User: The target is the lysozyme inhibitor LprI N-terminal domain-containing protein from Cognatiyoonia koreensis.

Target sequence: MCSMRILLFVFLTAANPCFADLSSPEAQLRTFANCAGRLTAQLEFEWLMLDGNSAATQEQRQQIVDILNSMIPDGRGREVLAWRTDARAAQRGLLERAQFASDNTDAAWAKKAAARYLASCTAFLLS

Starting nanobody, numbered sequentially along the chain: EVQLVESGGGVVQPGGSLRLSCVASRISISKDEMAWYRQTPGNQRDWLATIYSSGRALYADSVKGRFTVSRDNAKNTVYLQMNSLRPEDTALYYCRDDLRDYWGQGTLVTVSS

In silico complex, binder last:
């Protein structure tokens, strides 16, 4: 149930905790816009830090952006841009705290949060 | 150095047309989302259009039907064809690479009778 393919949606009642982000076209649009923003921040940060994972992150980001691009309705481009922008800033903030915060407990929490958000996004990808 | 360089701005009468170009150097933009923005004095930059690597374009309502964004990946270039220009289109026009967060310096478009 929680394992989902990008192009496959399950038509279920609202009692299952694993369906919240793909329950409607609106939720799908928000989810992929959020993920596009967060993966963009991740890639940007990996380039800044010269991280060897950036090629994999770039591929994952491109797949999410292609999915998002296929679902944006006419007239909603500005709204989707705003959602991507907000998610990018939020993820950048977590990555900066994870790397640079002086409080080790806060840095560890931010690292786990950033990783969890990315994992939830890459779970939509095939392969 | 990575640069985005806009060109094609100028002075045109209402109802006229201009084509803006944005040429990228030192990076390939073929997989990047590219966008056009404009800015008038005292205002934030206003989004106009995005073109995705697939070639799909999205437009702000204010320019839909009058402006067309396109890309030529072989020339590492994005275009903005601006038709039926109005005095309120007078602005500094920027190209942006949304993935890499690079901005050009802008090209001025003045629509004046």

Expert: Every structure and outcome here reflects a computed prediction of the interface, not a laboratory measurement.

User: What does p.Leu99Tyr/p.Asp101Trp do in the binder's CDR3?

Expert: It is predicted to be very damaging. Leu99 rests against target Trp47 and Arg61 and makes a backbone hydrogen bond to Arg88, while binder Asp101 lies near the like-charged target Glu44. With two bulky rings there, no reliable binding mode emerges, and neither replacement can be blamed separately.

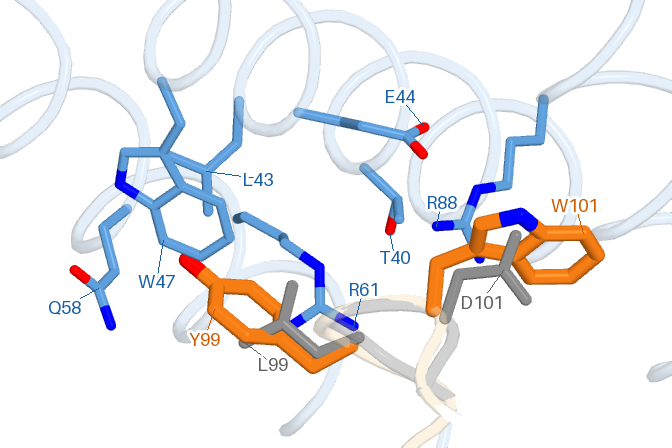
Replacements p.Leu99Tyr/p.Asp101Trp overlaid on the parent pose near target Glu44, Trp47 and Arg61, with old side chains gray, new ones orange and target residues blue. These views use one predicted model apiece and draw its polar contacts as dashes; a bond that most other predictions lack is treated as absent in the text.

User: What about p.Leu58Asn in CDR2?

Expert: Predicted binding is sharply reduced. Leu58 sits against target Ile72, and the asparagine variant cannot be placed with confidence. A polar amide is probably a poor partner for that hydrophobic side chain.

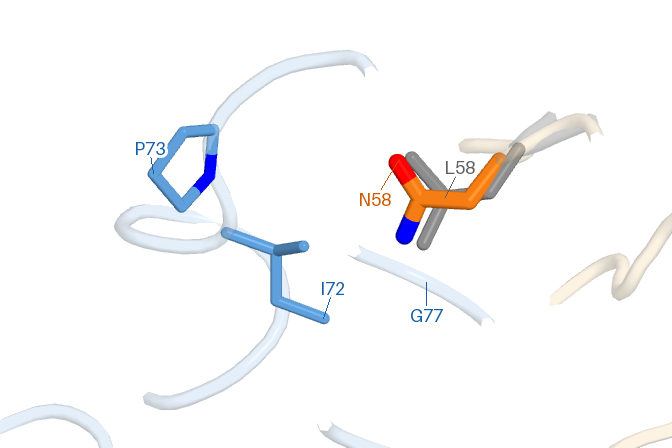
Replacement p.Leu58Asn beside target Ile72, Pro73 and Gly77.

User: And p.Leu58Asn/p.Arg100Tyr?

Expert: This is expected to hurt badly. It alters the binder's contacts with target Ile72 and Trp47, respectively, and leaves no dependable pose. Asn58 is already damaging alone, so the trial says little about Tyr100 except that it offers no rescue.

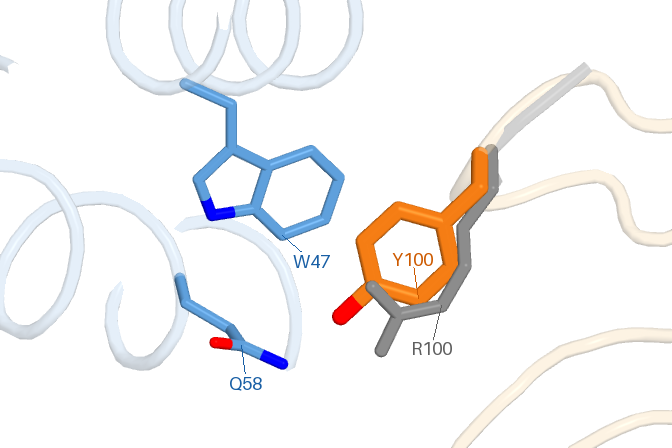
Replacement p.Arg100Tyr on the parent pose, near target Trp47 and Gln58.

User: How does p.Arg56Tyr/p.Leu58Phe fare?

Expert: Predicted binding is greatly reduced. Binder Arg56 hydrogen-bonds to the backbone of target Asn69 and Ile72 and forms a salt bridge with Asp74, beside the contact made by binder Leu58. The variant has no convincing placement. Tyrosine cannot supply the charge, and phenylalanine may crowd target Ile72, but the effects are not separated.

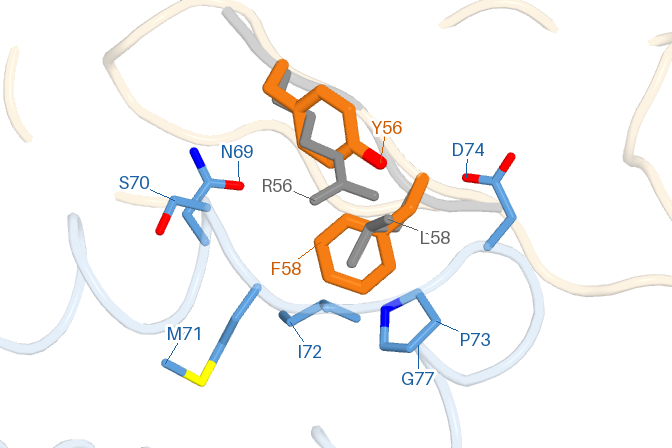
Replacements p.Arg56Tyr/p.Leu58Phe overlaid near target Asn69, Ile72 and Asp74.

User: What happens with p.Lys31Arg/p.Asp98Asn?

Expert: The pair is predicted to be highly damaging. In the parent sequence, Lys31 of CDR1 only grazes target Gln62, and Asp98 of CDR3 has a backbone hydrogen bond to target Arg88. Afterward the pose is uncertain. Those contacts do not explain so large a loss, though removing a negative charge near target arginines may matter.

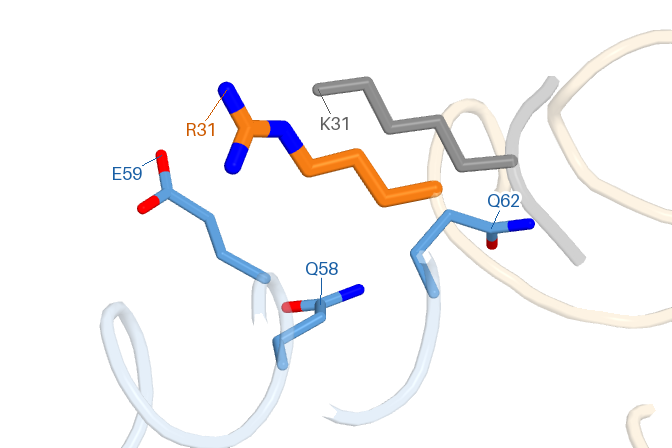
Replacement p.Lys31Arg with target Gln58, Glu59 and Gln62.

User: What does p.Glu33Tyr do in CDR1?

Expert: It is expected to hurt severely. Glu33 forms salt bridges with target Arg61 and Arg84 and touches Val65. With tyrosine, no credible complex is predicted, which suggests that this pair of arginines needs a carboxylate.

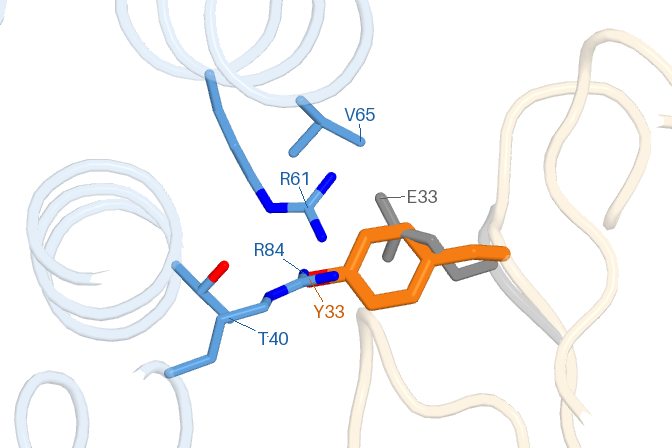
Replacement p.Glu33Tyr overlaid among target Arg61, Val65 and Arg84.

User: And p.Tyr52His in CDR2?

Expert: Predicted binding is improved. Tyr52 lies against target Val65 and Asn69. Histidine keeps the Asn69 contact and trades Val65 for packing and a hydrogen bond with Asp66. The smaller, polar ring seems to suit this polar stretch of helix, and His52 joins the parent sequence.

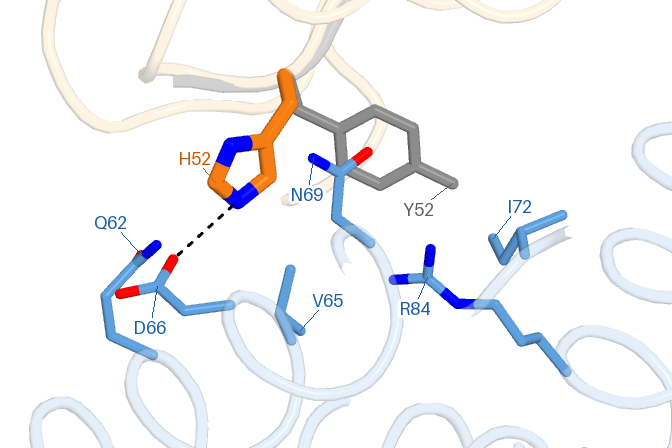
Replacement p.Tyr52His beside target Val65, Asp66 and Asn69.

User: What about p.His52Lys at the same position?

Expert: That is predicted to be strongly damaging. Where histidine fits against target Asp66 and Asn69, lysine yields no trustworthy pose. A positive charge near Asp66 is apparently not enough, and the ring shape shared by histidine and tyrosine may be important.

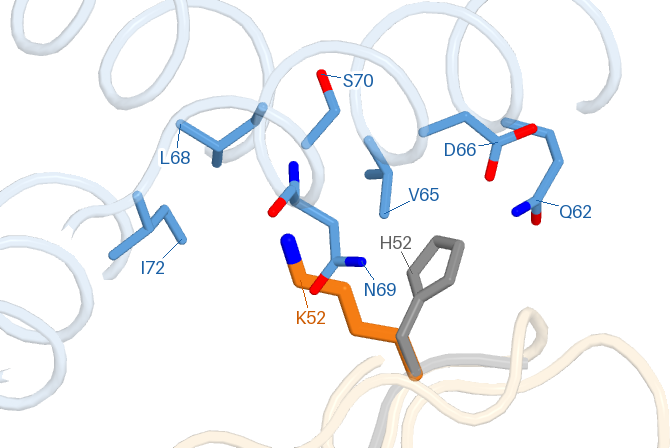
Replacement p.His52Lys on the parent pose, near target Asp66 and Asn69.

User: How does p.Arg56His compare with the parent sequence?

Expert: Predicted binding is much reduced. Arg56 leans on target Asn69 and hydrogen-bonds to the backbone there and at Ile72, whereas the variant cannot be reliably positioned. Histidine probably lacks the reach to serve both backbone groups.

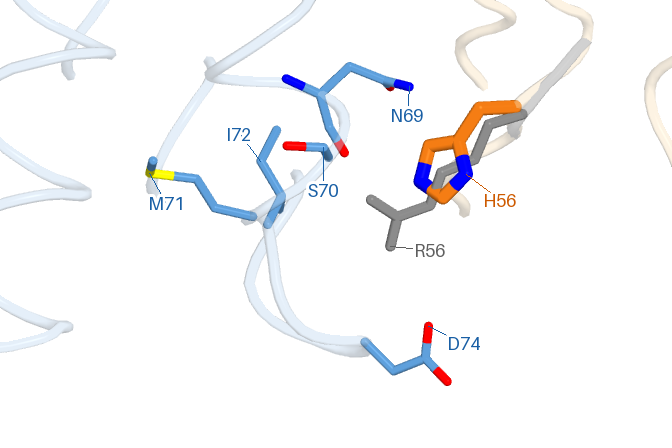
Replacement p.Arg56His overlaid near target Asn69, Ile72 and Asp74.

User: What comes of p.Asp98Asn/p.Leu99Gly?

Expert: It is expected to hurt greatly. Both original residues make backbone hydrogen bonds to target Arg88, and the leucine also contacts target Trp47 and Arg61. No clear pose remains. Glycine removes the packing side chain and may loosen CDR3, while asparagine removes a charge, so either could be responsible.

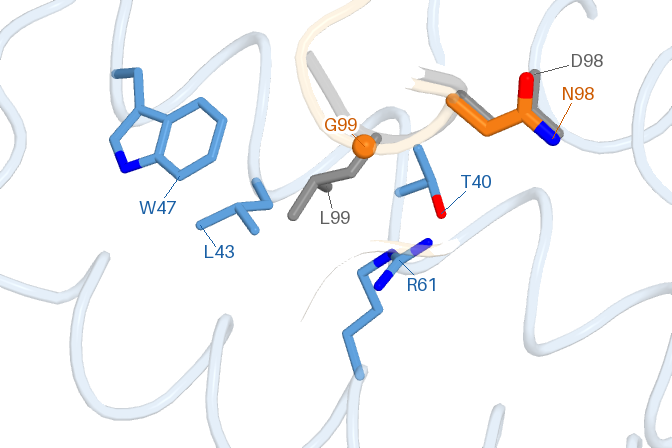
Replacements p.Asp98Asn/p.Leu99Gly overlaid near target Leu43, Trp47 and Arg61.

User: And p.Ser54Tyr/p.Leu99Lys?

Expert: The combination is predicted to be very damaging. Binder Ser54 only brushes target Asn69, while binder Leu99 nestles against target Trp47 and Arg61. The variant's placement is unresolved. Lysine would bring a positive charge toward Arg61, although the bulk of the new tyrosine could also contribute.

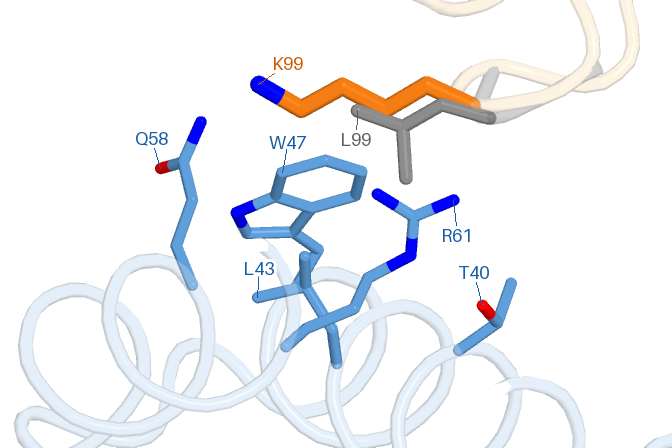
Replacement p.Leu99Lys on the parent pose, beside target Trp47 and Arg61.

User: What is the outcome for p.Leu58Val/p.Leu99Arg?

Expert: Predicted binding is steeply reduced. Two hydrophobic contacts change at once, and no dependable complex results. Valine may fall short of target Ile72, and arginine may be repelled by target Arg61, but this trial cannot distinguish the two.

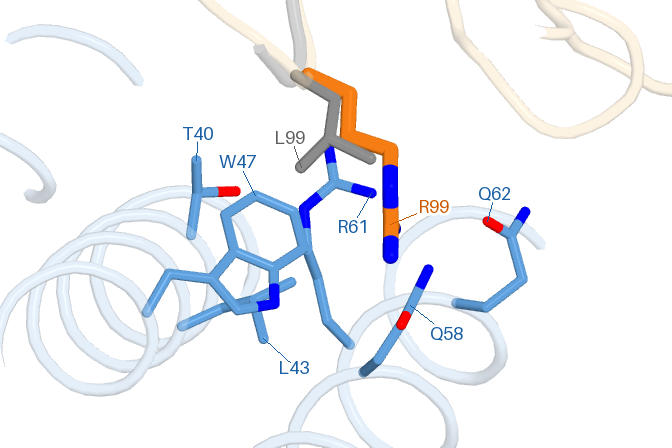
Replacement p.Leu99Arg overlaid near target Trp47, Gln58 and Arg61.

User: What happens with p.Lys31Arg/p.Ser53Arg?

Expert: This is predicted to be highly advantageous. Lys31 and Ser53 each make only glancing contact with target Gln62. Now binder Arg31 forms a salt bridge with target Glu59, while binder Arg53 lies along target Gln62 and pairs with Asp66. Long, positive side chains appear to complement this acidic helix face. Neither is tested alone, so they share the credit, and both enter the parent sequence.

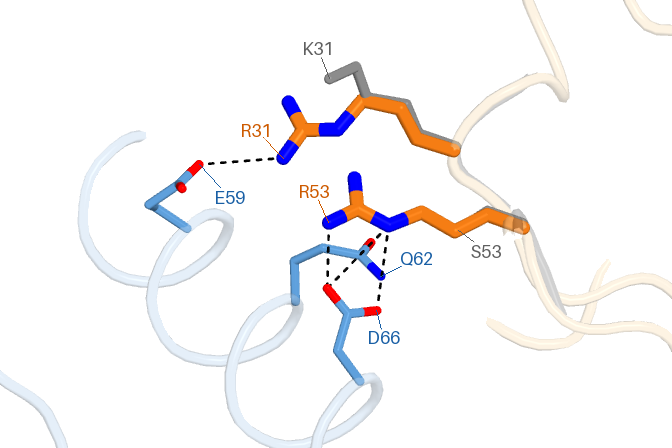
Replacements p.Lys31Arg/p.Ser53Arg with target Glu59, Gln62 and Asp66.

User: How about p.Arg53Tyr/p.Arg56Val?

Expert: It is expected to hurt substantially. The arginines' salt bridges to target Asp66 and Asp74 disappear, as do the hydrogen bonds to the target backbone at Asn69 and Ile72. The nanobody is modelled in a different pose, with its Tyr53 hydrogen-bonding to target Asp86 and its Val56 against target Arg30. These contacts apparently do not compensate.

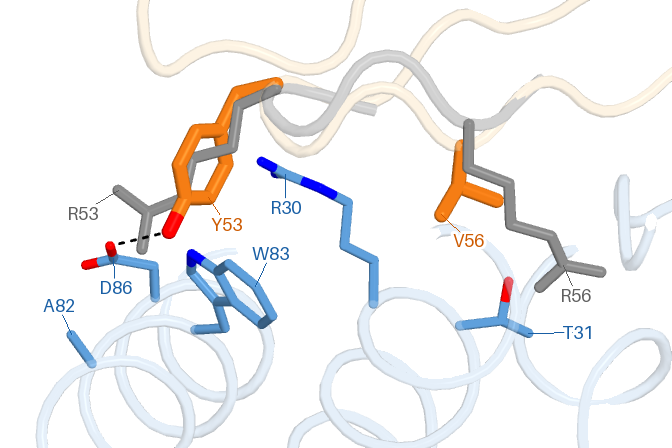
Replacements p.Arg53Tyr/p.Arg56Val near target Arg30 and Asp86, with the old binder laid onto the new pose.

User: What does p.Arg100Pro do in CDR3?

Expert: It is expected to help. Arg100 scarcely contacts target Trp47 and Gln58, and proline only skims Trp47, but its neighbours change. Binder Asp98 gains salt bridges to target Arg61 and Arg84. Binder Leu99 gains contact with target Thr40 while losing its backbone hydrogen bond to Arg88. Proline restricts the backbone and may hold the loop in a better-fitting shape. Pro100 is carried into the parent sequence.

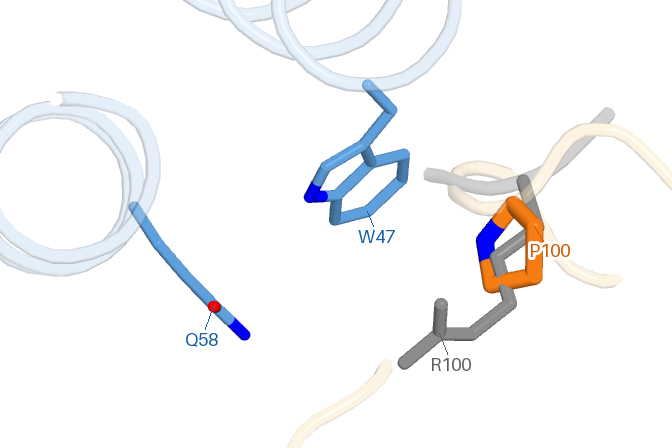
Replacement p.Arg100Pro beside target Trp47 and Gln58.

User: And p.Glu33Leu/p.His52Gly?

Expert: Predicted binding is heavily reduced. The replacements remove the glutamate that pairs with target Arg61 and Arg84 and the ring that now hydrogen-bonds to target Asp66 and Asn69. No reliable pose is found, and the share due to glycine is unknown.

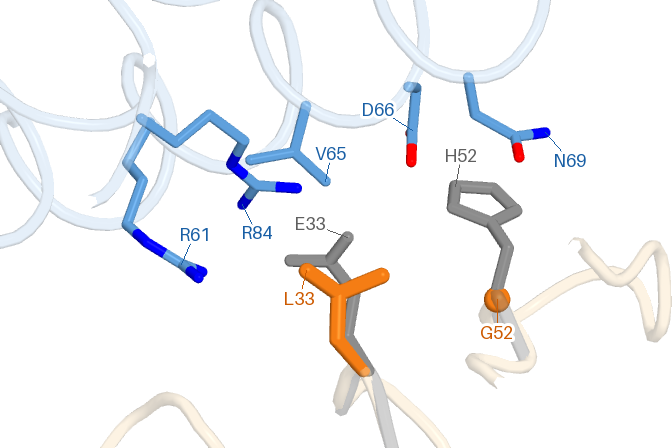
Replacements p.Glu33Leu/p.His52Gly overlaid near target Arg61, Asp66, Asn69 and Arg84.

User: How does p.Glu33Phe/p.Leu99Phe fare?

Expert: It is predicted to be severely damaging. Binder Glu33 holds its salt bridges, and Leu99 now fits among target Thr40, Leu43, Glu44, Trp47 and Arg61. With both turned to phenylalanine, the binding mode is uncertain. The lost charge could suffice, so whether a ring fits at position 99 remains open.

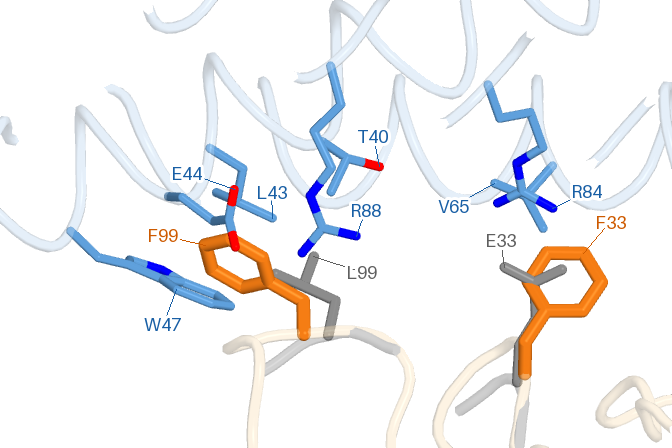
Replacements p.Glu33Phe/p.Leu99Phe overlaid near target Leu43, Trp47, Val65 and Arg84.

User: What about p.Glu33Leu alone?

Expert: By itself it is expected to hurt badly. Leucine could in principle still touch target Val65, but it cannot pair with Arg61 and Arg84, and no convincing complex appears. Together with the tyrosine result, this points to charge as the glutamate's key contribution.

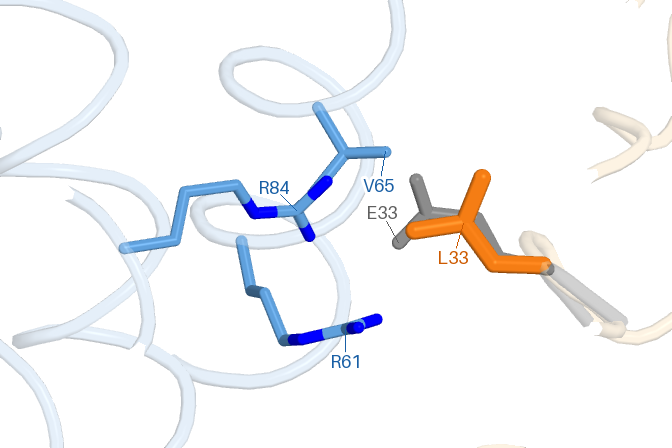
Replacement p.Glu33Leu on the parent pose, among target Arg61, Val65 and Arg84.

User: And p.Arg53Tyr alone?

Expert: Predicted binding is reduced. Tyr53 touches and hydrogen-bonds to target Asp66, but gives up the arginine's salt bridge and its contact with target Gln62. Binder Arg31 also loses its bridge to target Glu59, and binder His52 its packing against Asp66. A neutral hydrogen bond seems an incomplete substitute for the charge pair, and the parent sequence keeps Arg53.

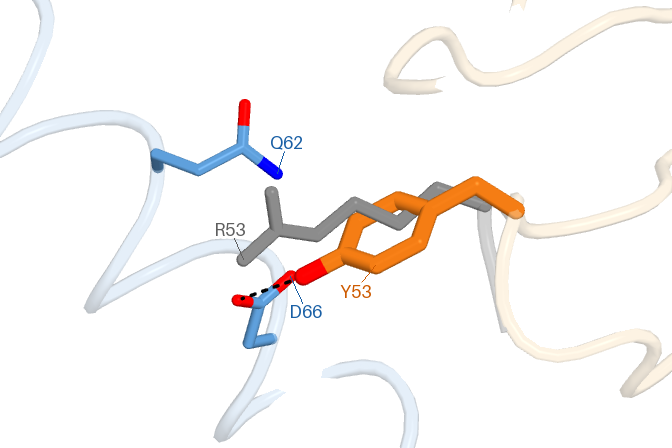
Replacement p.Arg53Tyr with target Gln62 and Asp66.

User: Which design is best overall, and what does this target want from a binder?

Expert: The best carries p.Lys31Arg/p.Tyr52His/p.Ser53Arg/p.Arg100Pro. Its predicted binding is greatly improved over the start, and its interface is modelled with confidence.

Its sequence is: EVQLVESGGGVVQPGGSLRLSCVASRISISRDEMAWYRQTPGNQRDWLATIHRSGRALYADSVKGRFTVSRDNAKNTVYLQMNSLRPEDTALYYCRDDLPDYWGQGTLVTVSS

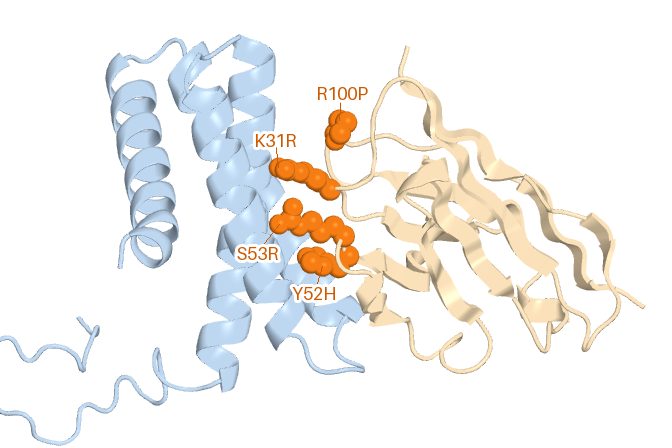
The whole final complex, with the target pale blue, the binder pale orange and side chains that differ from the start as orange spheres.

The predictions favor matching charges on both sides of the site. Acidic Glu33 and Asp98 on the binder meet target Arg61 and Arg84, with the aspartate also reaching Arg88. Binder arginines at 31, 53 and 56 pair with target Glu59, Asp66 and Asp74, respectively, and the one at 56 also bonds to the target backbone. A small polar ring at binder position 52 suits target Asp66 and Asn69.

They also favor keeping binder Leu58 against target Ile72 and binder Leu99 against target Leu43 and Trp47, with proline at 100 probably shaping CDR3. In the binder's framework, Asp46 pairs with target Arg78, and the binder's own Trp47 covers target Gly77, Arg78 and Leu81, though no trial tests either.

The predictions most clearly disfavor an uncharged residue at binder position 33, lysine at 52, histidine at 56 and asparagine at 58, with a smaller penalty for tyrosine at 53. Replacing Asp98 or Leu99 also looks risky, although that evidence comes only from paired replacements.